Mutating a minibinder against a core-binding domain

The target is a core-binding (CB) domain-containing protein from bacterium ADurb.Bin236: MATKKAKEITFEKAIPAFLKYLTDEGKNERTVAVYGRCLENVATHFGADKPLGKLTPATIGTFFKSDALLKKPNGKAKSEITVTQNKRVFRMMLVWAQEKGYLAEVPLPKSEMKKGRAQEGTDADAGNAADAPQGN

The starting design is a 68-residue minibinder: SEYESYLRFFEYLLDDGLSPEVRRRARRVFKRALRRALKKGLSKEDIFAEIFTAVMKFIRKAKKAAAQ

Predicted complex (target, then binder):
């Protein structure tokens, strides 16, 4: 067994690699596009050039309490369902990164590792999403 | 081809409340980024990344401008 350190990867490289992985696995393309938009918002918060290996439970915990995750661009709160889904997508990318050797472990806060599994019963995106703009 | 499946993915990415005009402009960004990536001889992974970054940057700007 080779003794290798985790490979370096930034958000801006990890996100498209993860999305391509999901598409190659046969994930629904529309769903993968929604995930991409979610992860771009995460990258905006941490910085596109930030290495995933620099994430810690503390920095992710701070993000989970931040307006970047909890608020819409107009300043109104996101629904709890939307927040939970966004956290889940971010966790999925971190797990993928661990499997690919970019992370030694998933750097989620302990509280988030235990409670995130109970959200399966709320599949509907029932928040205030009716605001989807129709353009002109 | 693999590039045609990229186009399907990016059409879903563009289906996010953007006007038809903004979507047409985003498609031009997609095509230019694809040409740049092919000219550079980038790997398949790097082609996808180049296109994704360019298109998302454009969408972000377009949404910001519309929120004025």
């Amino acid at each position: 067994m080779a003794t290798k350190k985790a490979k370096e990867i930034t958000f801006e490289k990890a996100i498209p690699a993860f999305l391509k992985y999901l598409t190659d696995e046969g994930k629904n393309e529309r769903t993968v596009a929604v995930y991409g938009r979610c992860l771009e918002n995460v990258a905006t918060h941490f910085g596109a050039d930030k290495p995933l290996g620099k994430l810690t439970p503390a920095t992710i915990g701070t993000f989970f309490k931040s307006d970047a995750l909890l608020k819409k661009p107009n300043g109104k709160a996101k629904s709890e369902i939307t927040v939970t889904q966004n956290k889940r997508v971010f966790r999925m990318m971190l797990v993928w990164a661990q499997e690919k050797g970019y992370l030694a472990e998933v750097p989620l806060p302990k509280s988030e590792m235990k409670k995130g599994r109970a959200q399966e019963g709320t599949d509907a995106d029932a928040g205030n999403a009716a605001d989807a703009p129709q353009g002109n | 081809s693999e590039y045609e499946s990229y186009l399907r993915f990016f059409e879903y990415l563009l289906d996010d409340g953007l006007s038809p005009e903004v979507r047409r402009r985003a498609r031009r960004v997609f095509k230019r980024a694809l040409r740049r990536a092919l000219k550079k001889g980038l790997s398949k992974e790097d082609i996808f990344a180049e296109i994704f970054t360019a298109v998302m940057k454009f969408i972000r700007k377009a949404k910001k401008a519309a929120a004025q």

The site is mostly helical. The binder's first helix lies against target Glu29, Arg30, Val32 and Ala33, and its third against target Ile15, Pro16, Leu19, Lys20 and Glu40. All structures and binding outcomes here come from computation, not experiment. Each round mutates the template, the best binder so far.

Round 1. What comes of isoleucine in place of Phe9, tryptophan in place of Tyr12 and asparagine in place of Ser19? Phe9 touches target Val32 and Ala33, Tyr12 touches target Glu29, Arg30 and Ala33, and Ser19 has no lasting partner.

Prediction: Binding is essentially unchanged, and the template stays. Ile9 adds target Thr23 and Glu29, Trp12 trades Glu29 for a backbone hydrogen bond to target Arg37, and Asn19 remains free.

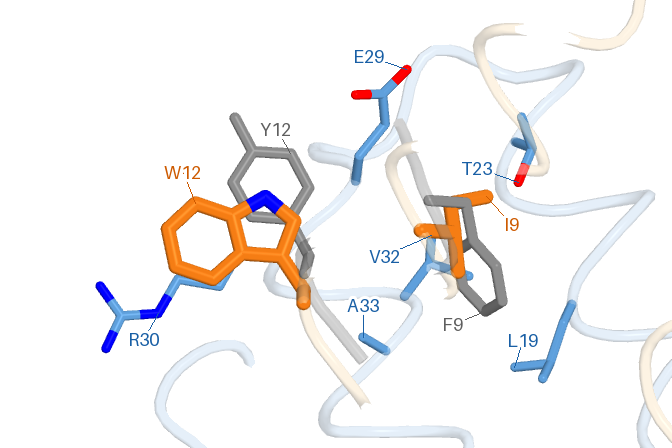
Isoleucine at 9 and tryptophan at 12 near target Glu29, Val32 and Ala33, with old side chains gray, new ones orange and target residues blue. In every panel, a dashed line is a polar contact in that particular model; the text goes by what most predictions agree on, which may be fewer bonds.

Round 2. What about histidine in place of Phe9, which rests on target Val32 and Ala33?

Prediction: This is predicted to weaken binding, with no reliable placement of the binder. A polar ring probably suits this nonpolar patch poorly.

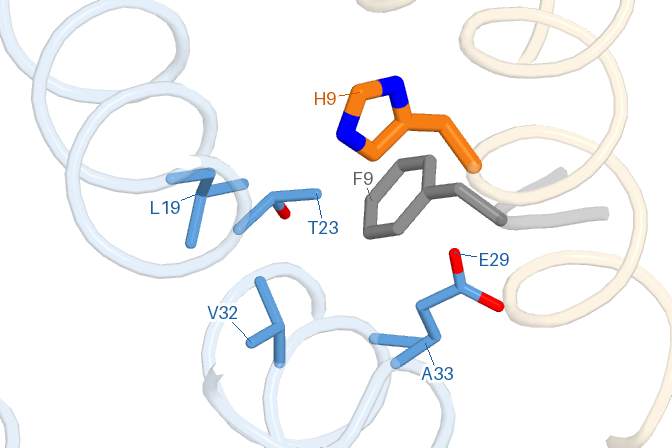
Histidine at 9, overlaid on the earlier pose, near target Val32 and Ala33.

Round 3. How does arginine in place of Phe48 fare? This third-helix ring lies against target Pro16, Leu19 and Lys20.

Prediction: The design is predicted to bind far better and becomes the template. The binder shifts, and Arg48 hydrogen-bonds to target Thr23 and the Lys27 backbone while touching Glu29. Binder Lys44 and Glu45 gain contacts, and Asp16 leaves target Arg37. Arginine's reach and hydrogen-bond donors likely anchor the new position.

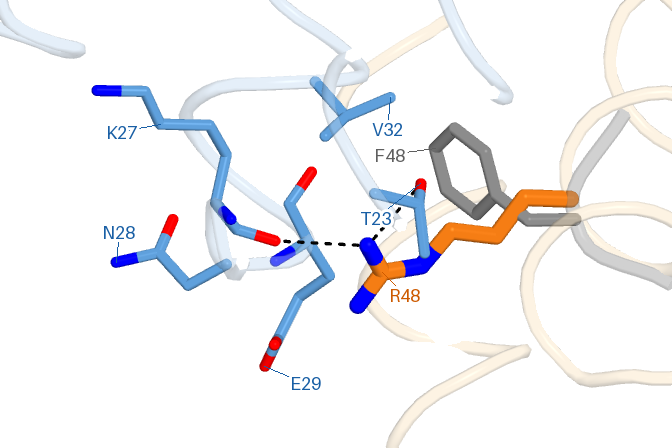
Arginine at 48 near target Thr23, Lys27 and Glu29, with the old binder overlaid on the new pose.

Round 4. What does tyrosine in place of Phe52 do? This third-helix residue covers target Ile15, Pro16, Leu19 and Gly36.

Prediction: Binding stays about level, so the mutation is set aside. Tyr52 keeps those contacts and hydrogen-bonds to target Glu40, perhaps only replacing a bond to water.

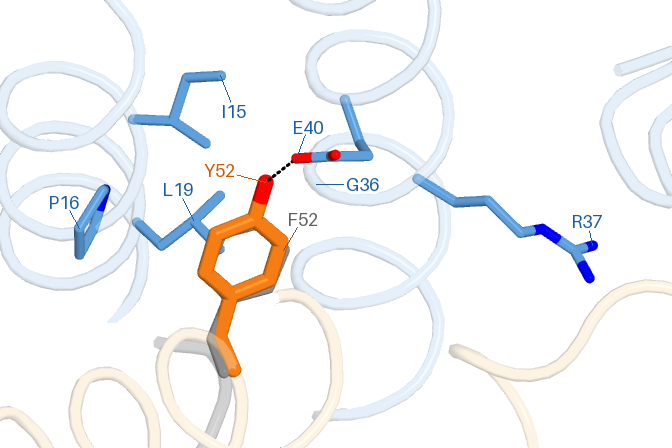
Tyrosine at 52 beside target Ile15, Leu19 and Glu40.

Round 5. What follows from tyrosine in place of Phe9, tryptophan in place of Phe52 and valine in place of Thr53? Phe9 now meets target Glu29, Val32 and Ala33, Phe52 covers the target's Leu19 patch, and Thr53 grazes target Pro16.

Prediction: The combination is predicted to diminish binding. Tyr9 keeps its partners, Trp52 adds target Glu40 and a hydrogen bond to the Gly36 backbone, and Val53 settles against Pro16. These contacts do not explain the loss.

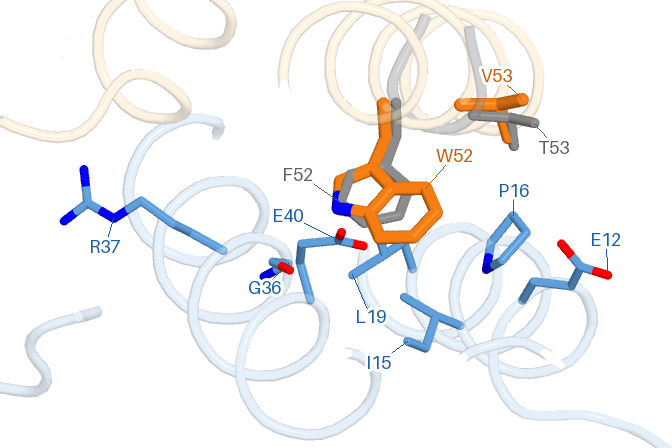
Tryptophan at 52 and valine at 53 near target Pro16, Gly36 and Glu40.

Round 6. What about glutamine in place of Tyr12, whose ring spans target Glu29, Arg30 and Ala33?

Prediction: The variant is far inferior by the score. Gln12 loses Glu29, although binder Arg60 gains a salt bridge to target Glu12. A broad aromatic face probably covers this surface better than a slim amide.

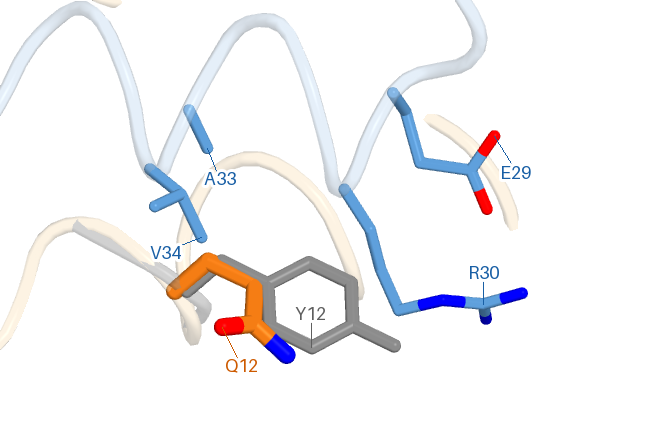
Glutamine at 12 beside target Glu29, Arg30 and Ala33.

Round 7. How do proline in place of Arg8, leucine in place of Ala49 and tryptophan in place of Phe52 fare? Arg8 forms a salt bridge with target Glu29, Ala49 touches target Pro16 and Lys20, and Phe52 covers the Leu19 patch.

Prediction: The design is predicted to bind far worse and has no dependable pose. Proline removes a charge and may distort the first helix, while the other mutations add bulk. Any could contribute.

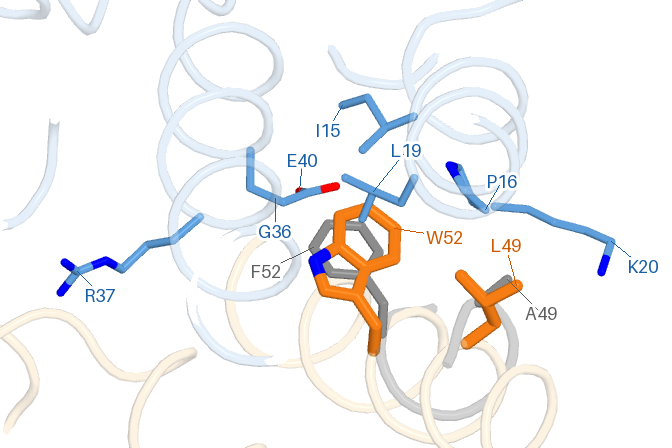
Tryptophan at 52 and leucine at 49 near target Pro16, Leu19 and Lys20.

Round 8. What does methionine in place of Leu14 do? This loop residue only brushes target Arg37.

Prediction: Binding hardly moves, and the template stays. Met14 makes a backbone hydrogen bond to Arg37, which needs no particular side chain.

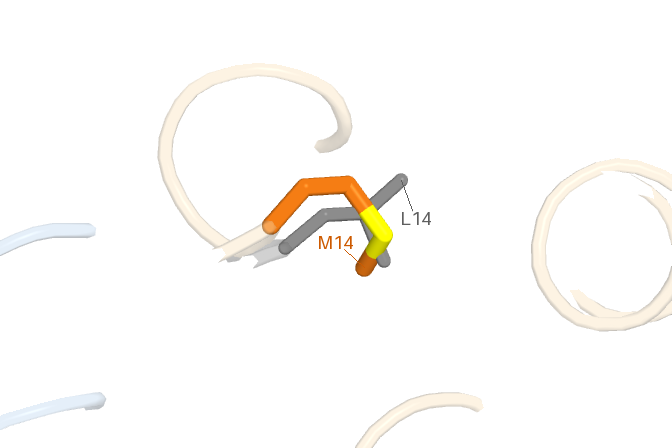
Methionine at 14, with no target residue close enough to draw.

Round 9. What comes of methionine in place of Glu45, isoleucine in place of Ala49 and lysine in place of Arg60? Glu45 touches target Lys20, Thr23 and the like-charged Asp24. Ala49 meets target Pro16 and Lys20, and Arg60 pairs with target Glu40.

Prediction: Together they are predicted to weaken binding greatly, leaving the pose uncertain. Crowding along the third helix is plausible, but no single mutation can be blamed.

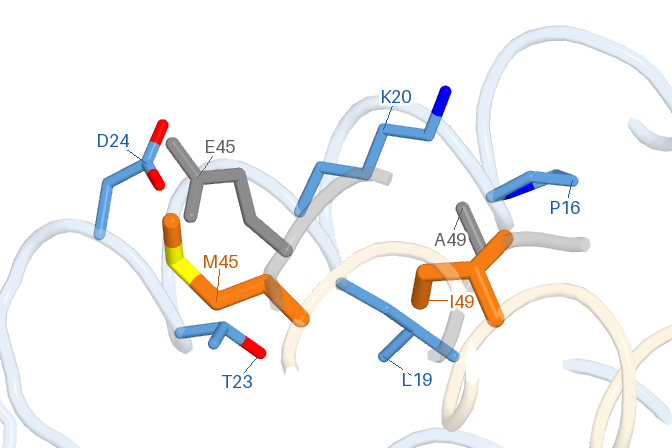
Methionine at 45 and isoleucine at 49 near target Pro16, Lys20 and Asp24.

Round 10. What about tyrosine in place of Leu13, serine in place of Arg48 and tyrosine in place of Phe52? Leu13 touches target Ala33, Arg48 bonds to target Thr23 and Lys27, and Phe52 covers the Leu19 patch.

Prediction: This design is far inferior by the score, with no trustworthy placement. Tyr52 alone is neutral, so suspicion falls on the other two.

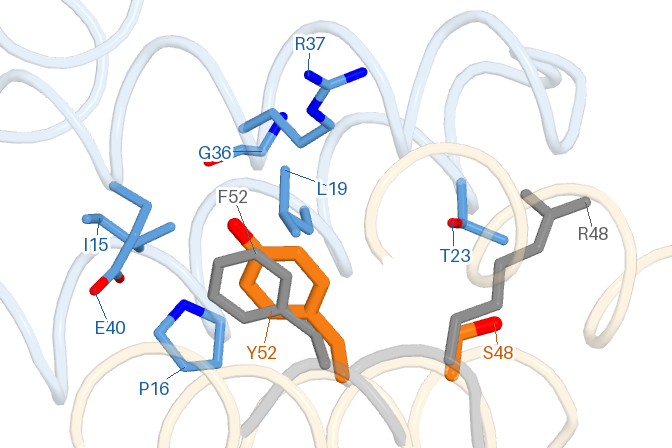
Tyrosine at 52 and serine at 48, overlaid on the earlier pose, near target Leu19, Thr23 and Glu40.

Round 11. What does serine in place of Arg48 do alone, at the contact with target Thr23, Lys27 and Glu29?

Prediction: It is predicted to diminish binding sharply, and the pose is again unresolved. Serine is likely too short to reach arginine's partners, which could suffice to explain round 10.

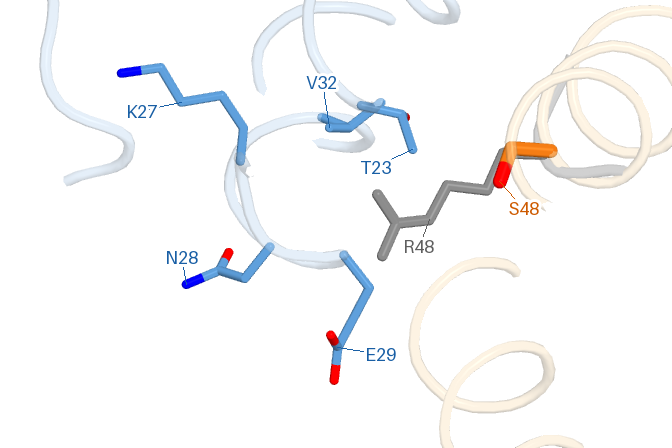
Serine at 48, overlaid on the earlier pose, near target Thr23, Lys27 and Glu29.

Round 12. How does methionine in place of Arg8, the salt-bridge partner of target Glu29, fare?

Prediction: The variant is predicted to bind worse. Met8 only skims Glu29, suggesting that length cannot substitute for positive charge.

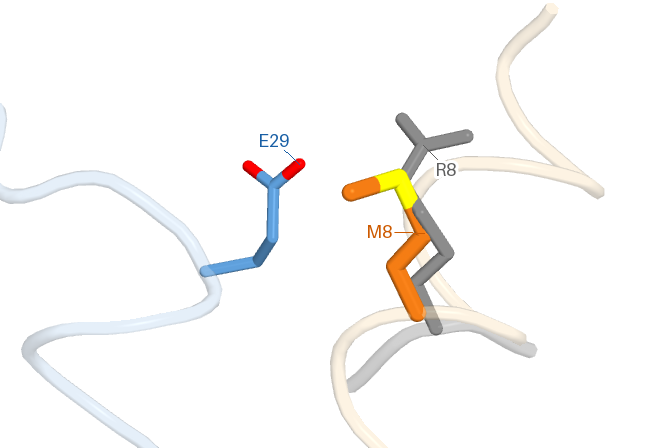
Methionine at 8 beside target Glu29.

Round 13. What follows from tryptophan in place of Thr53, which grazes target Pro16?

Prediction: The mutation is predicted to weaken binding greatly. Trp53 reaches target Glu12, Ile15, Glu40 and Ala43, hydrogen-bonding to the Glu12 backbone. But the binder shifts, and its Phe9 and Tyr12 lose contacts. The large ring seems to lever the first helix away.

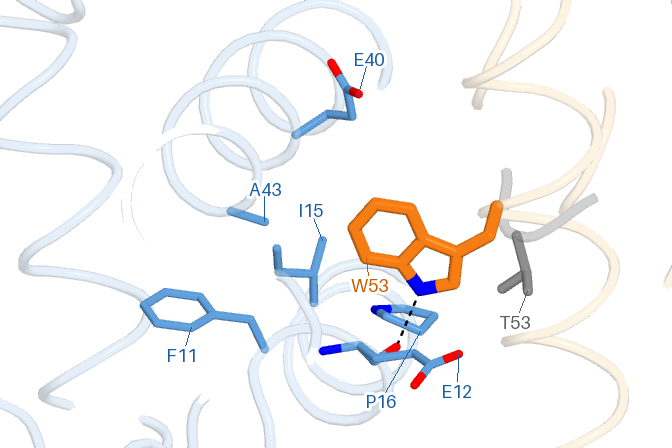
Tryptophan at 53 among target Glu12, Ile15, Glu40 and Ala43.

Round 14. What about leucine in place of Glu45, which lies against target Lys20, Thr23 and Asp24?

Prediction: The result is far inferior by the score, with no convincing pose. Any relief of repulsion from Asp24 is apparently outweighed by placing a bulky nonpolar group on a polar surface.

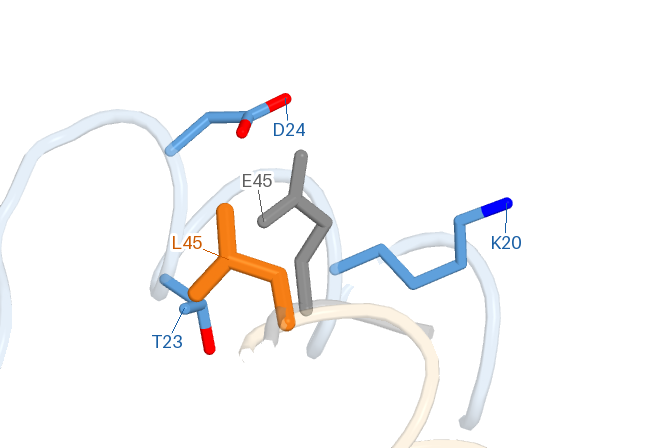
Leucine at 45, overlaid on the earlier pose, near target Lys20, Thr23 and Asp24.

Round 15. What does leucine in place of Ala49, next to target Pro16 and Lys20, do alone?

Prediction: This design is predicted to bind far worse. Leu49 adds target Leu19, but binder Phe9, Lys44 and Glu45 each lose a partner. The extra bulk probably props the helices apart, and may also contribute in rounds 7 and 9.

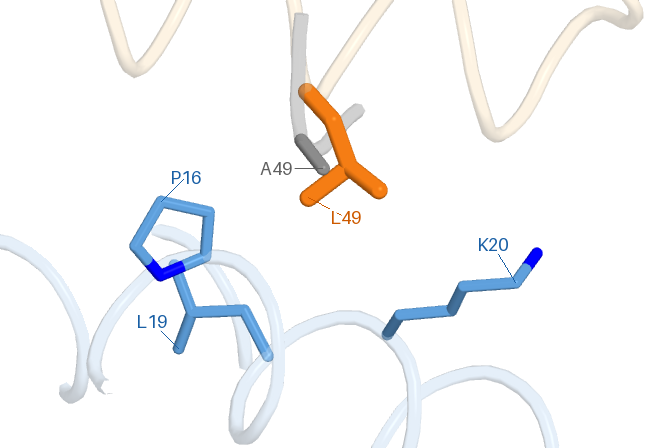
Leucine at 49 beside target Pro16, Leu19 and Lys20.

Round 16. What comes of glutamate in place of Asp16, glycine in place of Glu45 and tyrosine in place of Phe52? Asp16, in a loop, has no lasting partner. Glu45 meets target Lys20, Thr23 and Asp24, and Phe52 covers the Leu19 patch.

Prediction: The trio is predicted to boost binding greatly and becomes the template. Glu16 stays free, Gly45 only brushes the target, and Tyr52 hydrogen-bonds to target Glu40. Binder Asp46 now reaches target Lys20, which Ala49 leaves. Glycine may remove repulsion without leucine's bulk, but it is never tried alone, so the credit belongs to the combination.

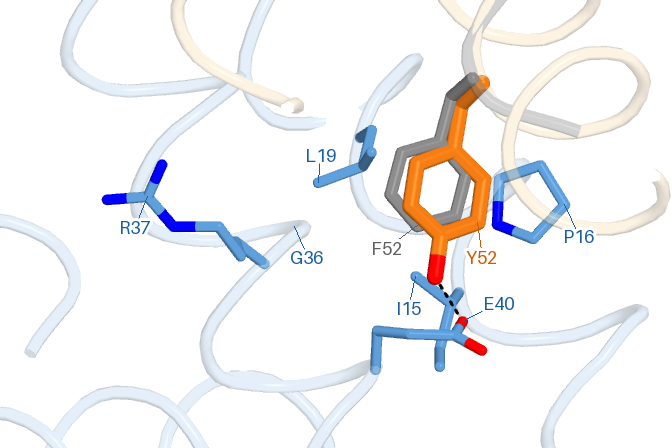
Tyrosine at 52 near target Pro16, Leu19 and Glu40.

Round 17. How does serine in place of Thr53, at the edge of target Pro16, fare?

Prediction: Binding is about the same, and the template stays. Ser53 also just grazes Pro16, so threonine's methyl group seems dispensable.

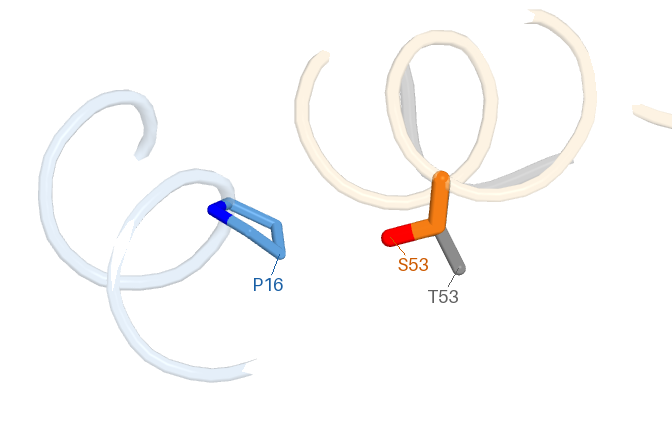
Serine at 53 beside target Pro16.

The best design carries Glu16, Gly45, Arg48 and Tyr52, has a confidently modelled interface, and is predicted to bind far better than the start: SEYESYLRFFEYLLDEGLSPEVRRRARRVFKRALRRALKKGLSKGDIRAEIYTAVMKFIRKAKKAAAQ

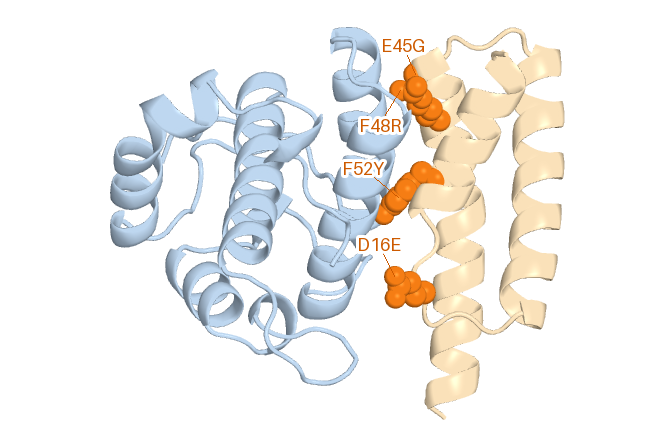
The final complex, with the target pale blue, the binder pale orange and side chains that differ from the start as orange spheres.

What does this target want? The predictions favor arginine at binder position 48, reaching target Thr23, Glu29 and the Lys27 backbone. On the first helix they favor a positive charge at 8 for target Glu29, a nonpolar side chain at 9 for Val32 and Ala33, and an aromatic ring at 12 beside Arg30.

On the third helix they favor phenylalanine or tyrosine at 52 over target Ile15, Pro16 and Leu19, with small residues at 49 and 53. Glycine at 45 is supported only in combination. Binder Asp46 and Arg60 form modelled salt bridges with target Lys20 and Glu40, though neither is tested alone.

The predictions disfavor bulky nonpolar residues at 45, 49 and 53, histidine at 9, glutamine at 12, and the loss of either Arg8 or Arg48. Above all, they warn against adding contacts on one helix at the expense of the other.